# Side-chain swaps in an antibody Fv against MqsR

The target is the motility quorum-sensing regulator MqsR from Myxococcota.

Target sequence (residues unprefixed): MEKRTPTYDLEGFRQEFCSAKALRMTRTAQDTGLQLGLTLQDVVQVVQSMKRAHFSKSMTSHANHRIWQDVYHVPWGSVLLYVKLTVDDRGRLILSMKEK

Starting Fv (H: for heavy and L: for light, each numbered sequentially): VH: QVQLLESGGKLVKPGGSLRLSCAASGFTFSYYDMIWIRQAPGKGLEWISYINRSGSKTIYADSLMGRFTISRDNAKNSLYLQMNSLRTEDTAVYYCARDDGYDDEEIRVYTYLDHWGQGTLVTVSS VL: DIVMTQSPLSLPVTPGEPASISCRSSQSSLERKSAIYVEWYLQKPGQSPQLLIYLAEILFSGVPDRFSGSGSGTDFTLKISRVEAEDAGVYYCMQRVEYPLTFGGGTKVEIK

Structure prediction before any mutation:
Amino acid sequence: MEKRTPTYDLEGFRQEFCSAKALRMTRTAQDTGLQLGLTLQDVVQVVQSMKRAHFSKSMTSHANHRIWQDVYHVPWGSVLLYVKLTVDDRGRLILSMKEK
Amino acid sequence: QVQLLESGGKLVKPGGSLRLSCAASGFTFSYYDMIWIRQAPGKGLEWISYINRSGSKTIYADSLMGRFTISRDNAKNSLYLQMNSLRTEDTAVYYCARDDGYDDEEIRVYTYLDHWGQGTLVTVSS
Amino acid sequence: DIVMTQSPLSLPVTPGEPASISCRSSQSSLERKSAIYVEWYLQKPGQSPQLLIYLAEILFSGVPDRFSGSGSGTDFTLKISRVEAEDAGVYYCMQRVEYPLTFGGGTKVEIK
């Protein structure tokens, strides 16, 4: 399922992911950071630079149809990042990221 | 207070069977993936097996596949290792450890072993 | 399987001095130039292992900041800036790139 409104509060993610130790990233996000030469602090800055205008869609997880994933397209230097904001089965905030 | 307590280690003869248990308390057991690791006397750590939080996915070290079976009972907050056809080289302290992450086949959050049990000694000797 | 090779095997250290432990992964790094999926564990005498560092460089909660981790690709290092008596034990690196999970052979840190 898809919708054109965010499921999650972006400011909540910006507040939580305010330091490298606070990041909770998927393996996909880690691998993307390594491929692009981003430090963990750079990933924090990606999150801090996100705006509502970057929002693309919200969609349900294929693995769990009760969990929504918010998709943002975030400019970063010369690339466009496909950023997902979502939660795990305990409601903990999760960041995923790949190059678009 | 997070606790993991292994039990069931004892002296067994080669070819025998033994079932180890790991009792969990102080956290919601069904939210964690679990791992067995062993350490032969005076030697290093060896990963043995993994089970995901629902119990639907298991992975084994190749050298042990077919002799050992990992299982869990989330209603009893318990993890198990069934060991069959035991050999002298299986003599070790066996640890359970919890894996603090999230993996639902679509999203995989990086994991690490944040808590380990105290271990239980299995001795395989004639 | 990925082999993790640790050095030294034994490291006697005077209290207050630095210590450095190396871990090398057998994994080819051509496609993964910056792979950092390495954890460090300490097993103190008579105890079970405890997590110190994950993602090669991030200190686990409650770990003193005299510990640091670094490295990428195939070469990883754990450092203790000023060794204390409570730091004695066997240090293990572990890779989490793929199953089977594999540990280094251990480095025994001894306080002189």
């Amino acid at each position: 399922m898809e919708k054109r409104t965010p499921t999650y509060d972006l400011e909540g993610f910006r507040q939580e992911f305010c330091s490298a130790k606070a990041l909770r990233m998927t393996r996909t996000a880690q691998d993307t950071g390594l491929q692009l030469g981003l430090t963990l602090q750079d990933v924090v800055q990606v999150v801090q630079s996100m705006k509502r205008a970057h929002f693309s869609k919200s969609m349900t997880s294929h693995a769990n149809h009760r969990i929504w994933q918010d998709v943002y397209h975030v400019p970063w230097g010369s690339v466009l990042l496909y950023v997902k904001l979502t939660v795990d089965d305990r409601g903990r905030l999760i960041l995923s990221m790949k190059e678009k | 207070q997070v606790q993991l307590l292994e039990s069931g280690g004892k002296l067994v003869k080669p070819g025998g069977s033994l079932r180890l248990s790991c009792a969990a308390s102080g956290f919601t057991f069904s939210y964690y993936d679990m791992i067995w690791i062993r350490q032969a006397p005076g030697k290093g750590l060896e990963w043995i097996s993994y089970i995901n939080r629902s119990g639907s996915k298991t992975i084994y070290a190749d050298s042990l596949m077919g002799r050992f079976t990992i299982s869990r009972d989330n209603a009893k907050n318990s993890l198990y290792l069934q060991m069959n056809s035991l050999r002298t080289e299986d003599t070790a302290v066996y640890y359970c450890a919890r894996d603090d992450g999230y993996d639902d086949e679509e999203i995989r959050v990086y994991t690490y072993l944040d808590h380990w049990g105290q271990g239980t000694l299995v001795t395989v000797s004639s | 399987d990925i082999v993790m090779t640790q050095s030294p095997l034994s490291l006697p250290v005077t209290p207050g001095e630095p210590a450095s432990i190396s871990c090398r992964s057998s994994q080819s790094s051509l496609e993964r130039k910056s792979a950092i999926y390495v954890e460090w564990y300490l097993q103190k005498p008579g105890q079970s292992p405890q997590l110190l560092i994950y993602l090669a460089e991030i200190l686990f909660s409650g770990v003193p900041d005299r510990f640091s981790g670094s490295g990428s690709g195939t070469d990883f290092t754990l450092k203790i800036s000023r060794v204390e008596a409570e730091d004695a034990g066997v240090y293990y690196c572990m890779q989490r790139v793929e199953y089977p999970l594999t540990f280094g052979g251990g480095t025994k840190v001894e306080i002189k």

All structures and binding outcomes here are computed predictions, not measurements.

## Design 1: H:I107N

H:I107, in CDR-H3, rests against target T26. Swapping it for asparagine leaves the Fv a stronger predicted binder.

The asparagine keeps the T26 contact and adds hydrogen bonds to Q69 and K84. An amide probably suits this polar spot because it offers partners that a hydrocarbon cannot. Nearby, H:Y102 gains I94 and H:V109 loses R24. The swap is kept.

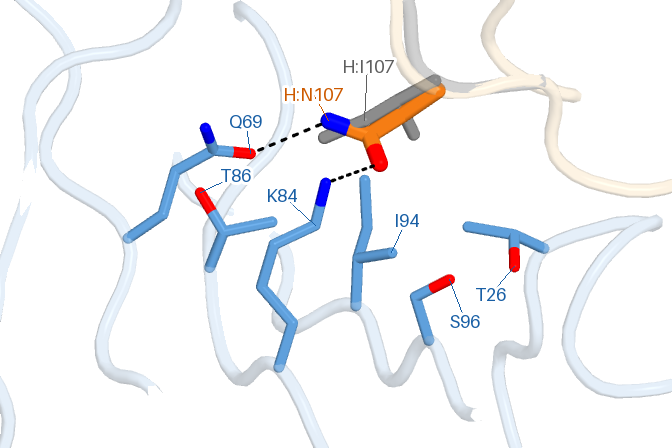
H:I107N near T26, Q69 and K84, with the old side chain gray, the new one orange and target residues blue. The close-ups each come from a single predicted structure, whose polar contacts are dashed; the text goes by what most predictions agree on, which may be fewer bonds.

## Design 2: H:D100Q

H:D100, in CDR-H3, forms salt bridges with R90 and R92 in a target loop. With glutamine there, predicted affinity declines steeply from the best design so far.

The variant has no reliable modelled pose, so its contacts are unknown. The likely cost is the loss of a negative charge facing the arginines. Aspartate stays.

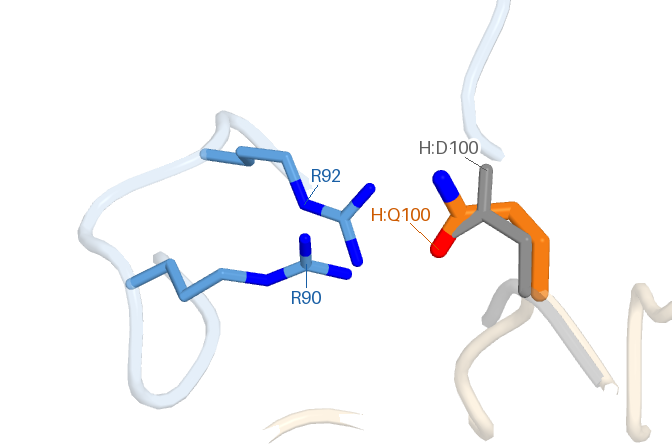
H:D100Q laid onto the earlier design's pose, beside R90 and R92.

## Design 3: L:I36W

L:I36, in CDR-L1, touches only L34 on a target helix. As a variant of the best design so far, L:I36W is predicted to bind more strongly.

The tryptophan spreads across Q30, G33, L34, T39 and L40, and neighbouring L:Y37 gains a hydrogen bond to R27. The broad ring seems to cover a partly hydrophobic surface that isoleucine cannot span, perhaps helped by the room G33 leaves. The swap carries forward.

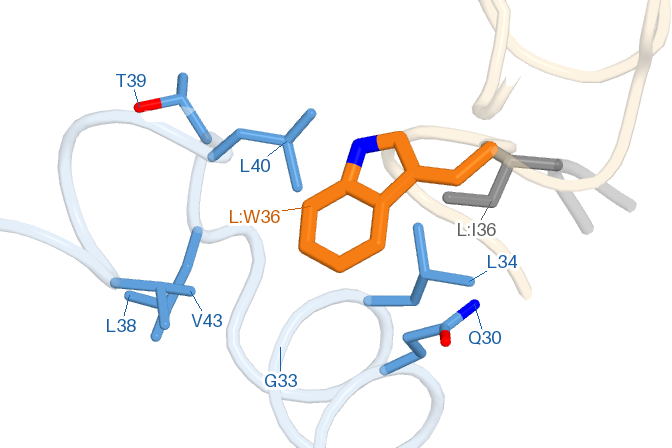
L:I36W with Q30, G33, L34, T39 and L40.

## Design 4: L:A35F

Next door, L:A35 only grazes target L34. When L:A35F is applied, binding is expected to weaken.

The phenylalanine does settle against L34, so the contacts don't explain the decline. A bulky ring may be awkward for the loop here, but that is a guess. Alanine stays.

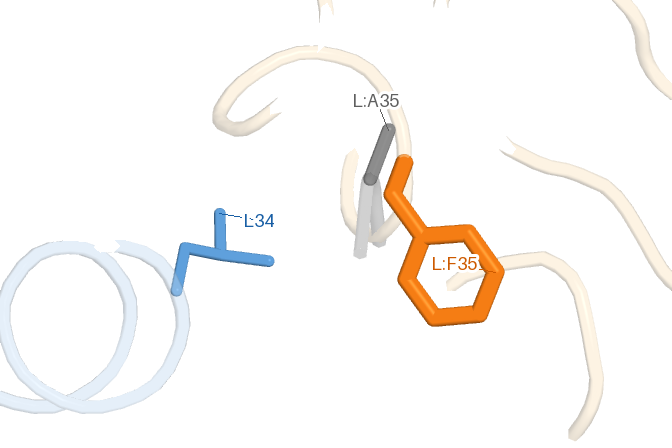
L:A35F beside target L34.

## Design 5: H:D104E

H:D104, in CDR-H3, lies against A63. The model suggests that glutamate leaves affinity far lower than before.

The longer side chain finds no stable partner. H:E106 also loses its hydrogen bond and packing with S61, and H:N107 comes off T26. Since the charge is unchanged, the extra methylene probably disturbs how this stretch of loop sits. The swap is dropped.

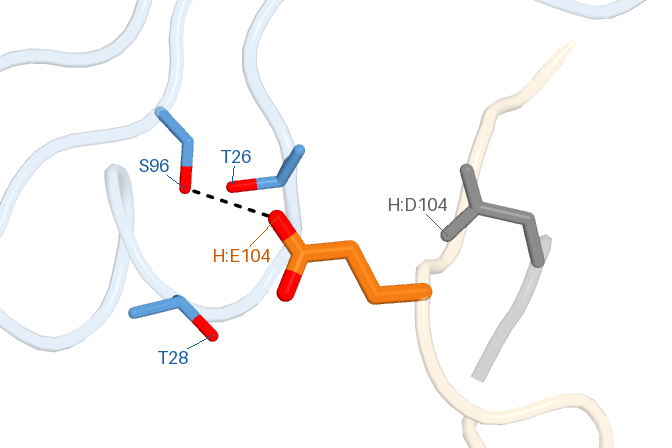
H:D104E near T26, T28 and S96, with the old binder laid onto the new pose.

## Design 6: H:R53N + L:R96P

H:R53, in CDR-H2, makes a salt bridge with D89 while sitting near the like charges of R90 and R92. L:R96, in CDR-L3, just brushes R27. Given both swaps, predicted binding drops sharply.

No trustworthy pose emerges. Losing the D89 bridge may outweigh any relief from repulsion, or proline may distort CDR-L3, and the effects can't be separated. Neither swap is kept.

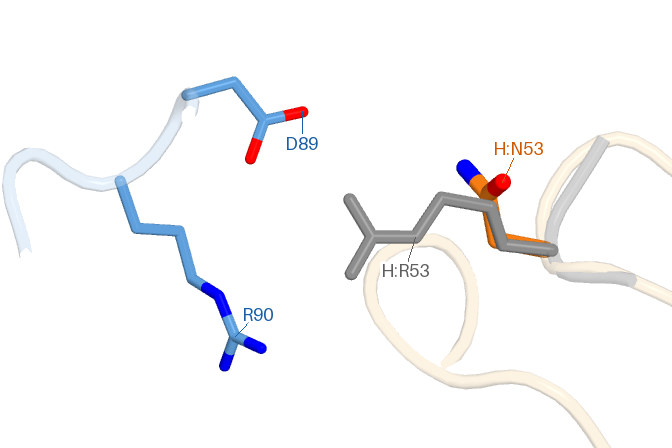
H:R53N laid onto the earlier design's pose, beside D89 and R90.

## Design 7: H:Y102R

H:Y102, in CDR-H3, lies across D88, D89 and I94. Arginine here leaves the Fv a much weaker predicted binder.

Despite the nearby aspartates, the arginine holds no lasting target contact. A new backbone hydrogen bond from L:L59 to K21 doesn't make up the difference. The site appears to reward the ring's packing more than a complementary charge, so tyrosine stays.

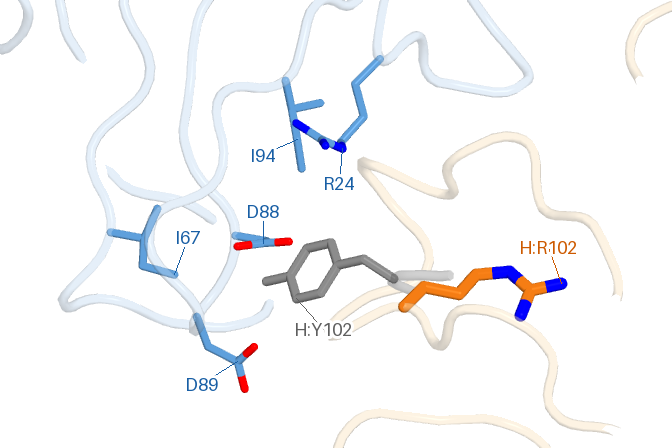
H:Y102R with D88, D89 and I94.

## Design 8: H:E106D

H:E106, in CDR-H3, hydrogen-bonds to S61, Q69 and the H62 backbone, and forms a salt bridge with K84. With aspartate, computed affinity declines from the best design so far.

The shorter acid keeps the bonds to S61 and H62 but loses Q69 and K84. It probably lacks the reach to serve both the target loop and the strands. Glutamate is retained.

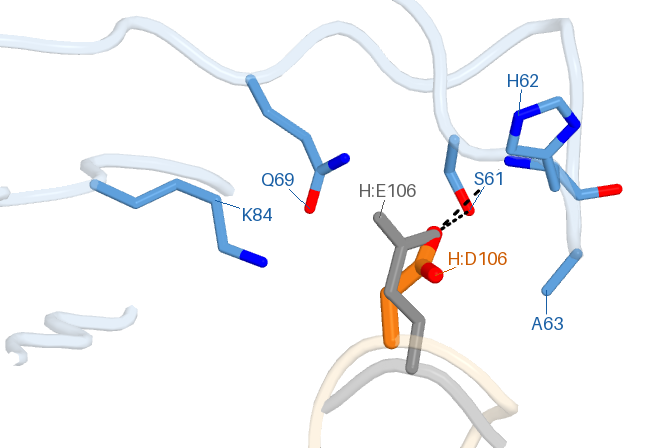
H:E106D among S61, H62, Q69 and K84.

## Design 9: H:D33E + H:R108K

H:D33, in CDR-H1, has no regular target contact, and H:R108, in CDR-H3, bonds backbone to backbone with R27. This double variant is a stronger predicted binder than the best design so far.

The glutamate still has no steady partner, and the lysine keeps the same backbone bond. Elsewhere, the L:L59 backbone gains a hydrogen bond to K21 and H:R53 no longer crowds R90, although H:E106 loses its packing with S61. The benefit may be indirect, and neither swap can claim it alone. Both are kept.

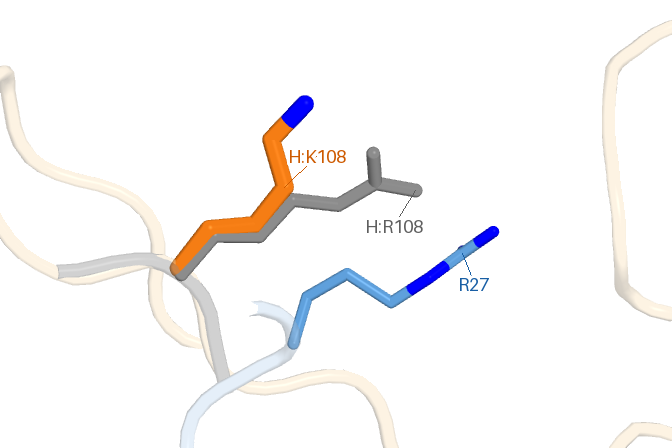
H:R108K beside R27.

## Design 10: H:N107Q + L:F60E

H:N107 touches T26 and hydrogen-bonds to Q69 and K84, while L:F60, in CDR-L2, hardly reaches K21. When both swaps are applied, binding is expected to weaken greatly.

The complex is too uncertain to read contacts from. Glutamine could be too long for the asparagine's bonding geometry, or replacing an aromatic ring with a charge could unsettle CDR-L2. Both swaps are discarded.

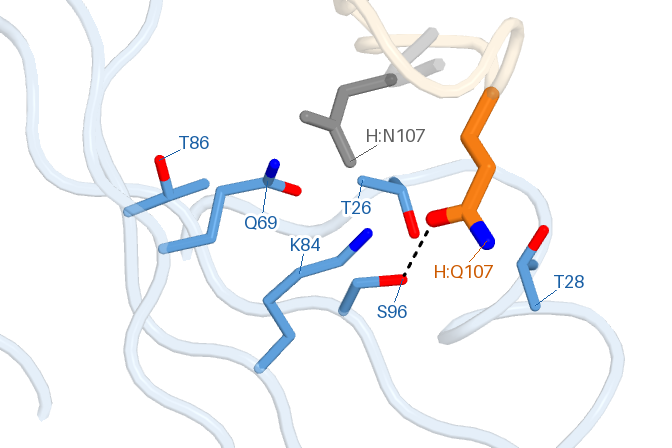
H:N107Q near T26, Q69 and K84.

## Design 11: H:N107I + L:W36I

These swaps restore the starting isoleucines, replacing the asparagine bonded to Q69 and K84 and the tryptophan on the patch around L34 and L40. The model suggests that they leave affinity much lower than before.

H:I107 touches only T26, and L:I36 only L34. Supporting contacts go too, including H:Y102 with I94 and the L:Y37 hydrogen bond to R27. This agrees with designs 1 and 3, though it doesn't apportion the loss. Asparagine and tryptophan stay.

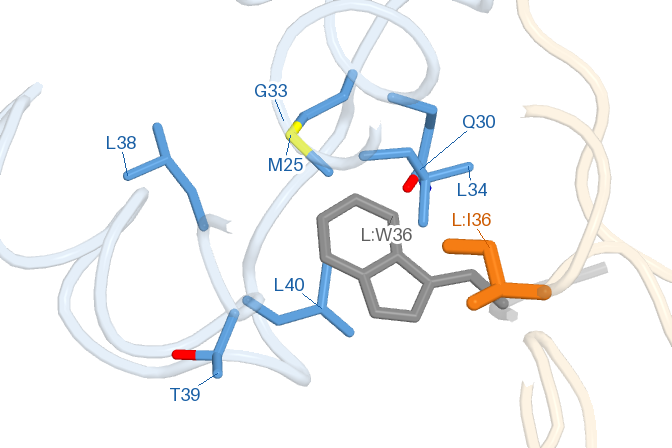
L:W36I with Q30, G33, L34 and L40.

## Design 12: L:S34L + L:V97L

L:S34, in CDR-L1, has no consistent target contact, and L:V97, in CDR-L3, hydrogen-bonds to R27 through its backbone. With leucine at both positions, predicted binding rises.

L:L34 only skims the target's own L34, and L:L97 keeps the backbone bond. Around them, L:R32 gains a hydrogen bond to the Q35 backbone, H:E106 packs against S61 again, and H:Y110 gains a hydrogen bond to R27 as L:Y37 loses one. A small resettling of the loops, caused by either swap or both, could explain the gain. Both carry forward.

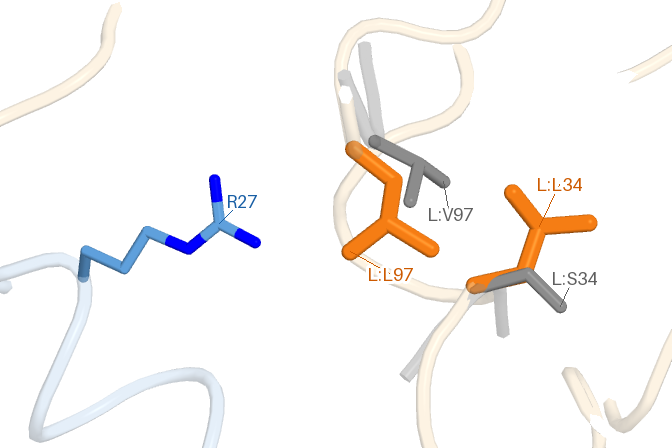
L:V97L and L:S34L, with target R27.

## Design 13: L:W36I

By now L:W36 covers Q30, G33, L34, L38, T39, L40 and V43, and its backbone hydrogen-bonds to Q30. Swapping it alone for isoleucine leaves the Fv a far weaker predicted binder.

Isoleucine reaches just Q30 and L34. In the heavy chain, H:V109 loses M25 and T26, and H:Y110 trades its R27 hydrogen bond for a backbone one with M25. This isolates the tryptophan's importance and suggests that it also helps seat CDR-H3. The swap is rejected.

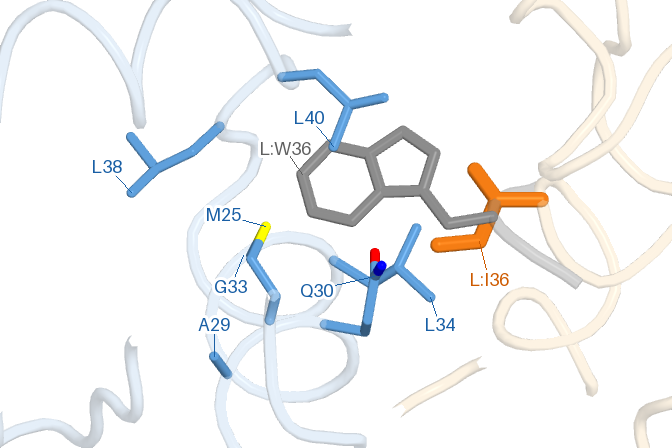
L:W36I with M25, Q30, L34, L38 and L40.

## Design 14: L:I58L

L:I58, in CDR-L2, sits against A20, K21 and L40. With leucine, predicted affinity shows no real departure from the best design so far.

Leucine touches the same residues, and L:W36 picks up M25. This spot seems to accept either branching pattern in an aliphatic side chain of this size. With no clear gain, isoleucine stays.

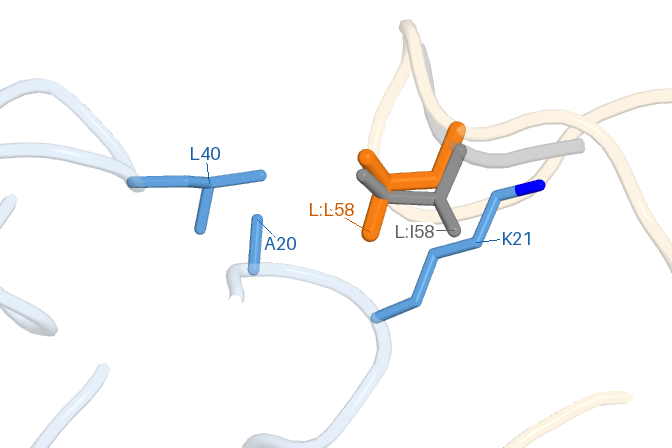
L:I58L against A20, K21 and L40.

## Design 15: H:D100I + H:Y110F

H:D100 pairs with R90 and R92, while H:Y110, also in CDR-H3, leans on R27 and hydrogen-bonds to it. As a variant of the best design so far, this pair is predicted to bind much more weakly.

There is no dependable pose to inspect. Isoleucine removes the charge and phenylalanine removes the hydroxyl. Design 2 makes the lost aspartate a plausible cause, but H:Y110F is never tested alone. Neither swap is kept.

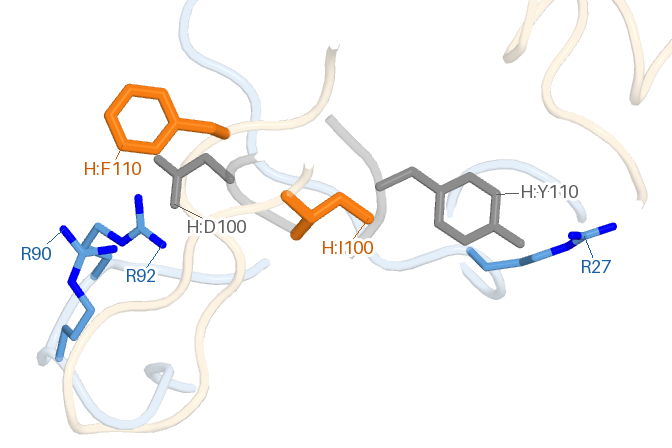
H:Y110F and H:D100I laid onto the earlier design's pose, with R27, R90 and R92.

## Design 16: L:W36M

L:W36 spans the target surface from Q30 and L34 across to L40 and V43. When methionine takes its place, modelled binding weakens substantially.

Methionine reaches Q30, L34 and L40 but misses G33, L38, T39 and V43, and the backbone bond to Q30 goes. H:V109 and H:Y110 change as they do in design 13. Hydrophobicity alone is apparently not enough, and the ring's size and flat shape probably matter. Tryptophan stays.

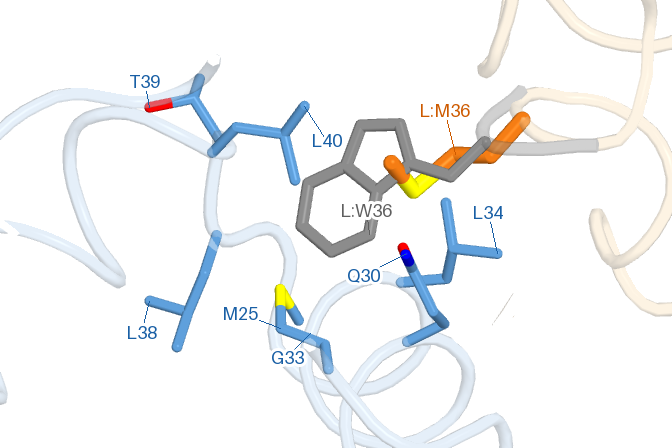
L:W36M with Q30, G33, L34, L38, T39 and L40.

## The resulting design

The overall best is design 12, which is predicted to bind far better than the start and has a confidently modelled interface. It carries H:D33E + H:I107N + H:R108K + L:S34L + L:I36W + L:V97L.

Final sequence: VH: QVQLLESGGKLVKPGGSLRLSCAASGFTFSYYEMIWIRQAPGKGLEWISYINRSGSKTIYADSLMGRFTISRDNAKNSLYLQMNSLRTEDTAVYYCARDDGYDDEENKVYTYLDHWGQGTLVTVSS VL: DIVMTQSPLSLPVTPGEPASISCRSSQSSLERKLAWYVEWYLQKPGQSPQLLIYLAEILFSGVPDRFSGSGSGTDFTLKISRVEAEDAGVYYCMQRLEYPLTFGGGTKVEIK

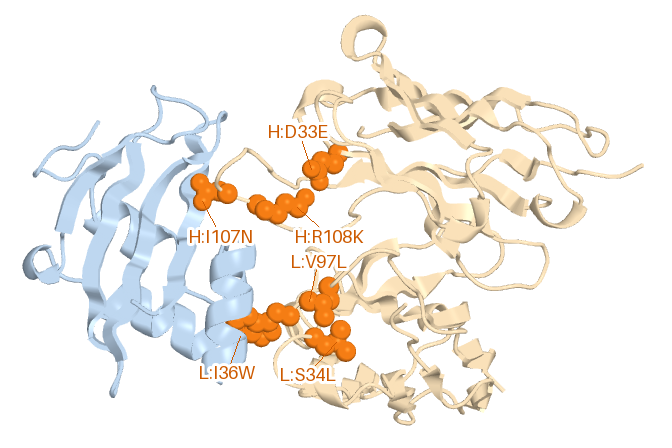
The whole final complex, with the target pale blue, the binder pale orange and side chains that differ from the start as orange spheres.

## What MqsR wants from a binder

On the light chain, the predictions favor tryptophan at L:36, covering the patch around G33, L34 and L40. Isoleucine and methionine both fall well short. Nearby, L:58 takes isoleucine or leucine about equally well.

In CDR-H3, they favor closely fitted side chains: aspartate at H:100 for R90 and R92, tyrosine at H:102 over D88, D89 and I94, and the short aspartate at H:104 by A63. Glutamate at H:106 reaches both S61 and Q69, and asparagine at H:107 bonds to Q69 and K84.

The favored design also holds R27 through the backbones of H:108 and L:97, bonds that survive the conservative swaps tried. H:D33E + H:R108K and L:S34L + L:V97L are supported only as pairs. The H:R53 salt bridge to D89 and the H:Y110 bond to R27 look worth keeping, though neither residue is changed alone.

The predictions argue against neutralizing H:100, putting arginine at H:102, changing the length of the acids at H:104 or H:106, shrinking L:36, or placing phenylalanine at L:35.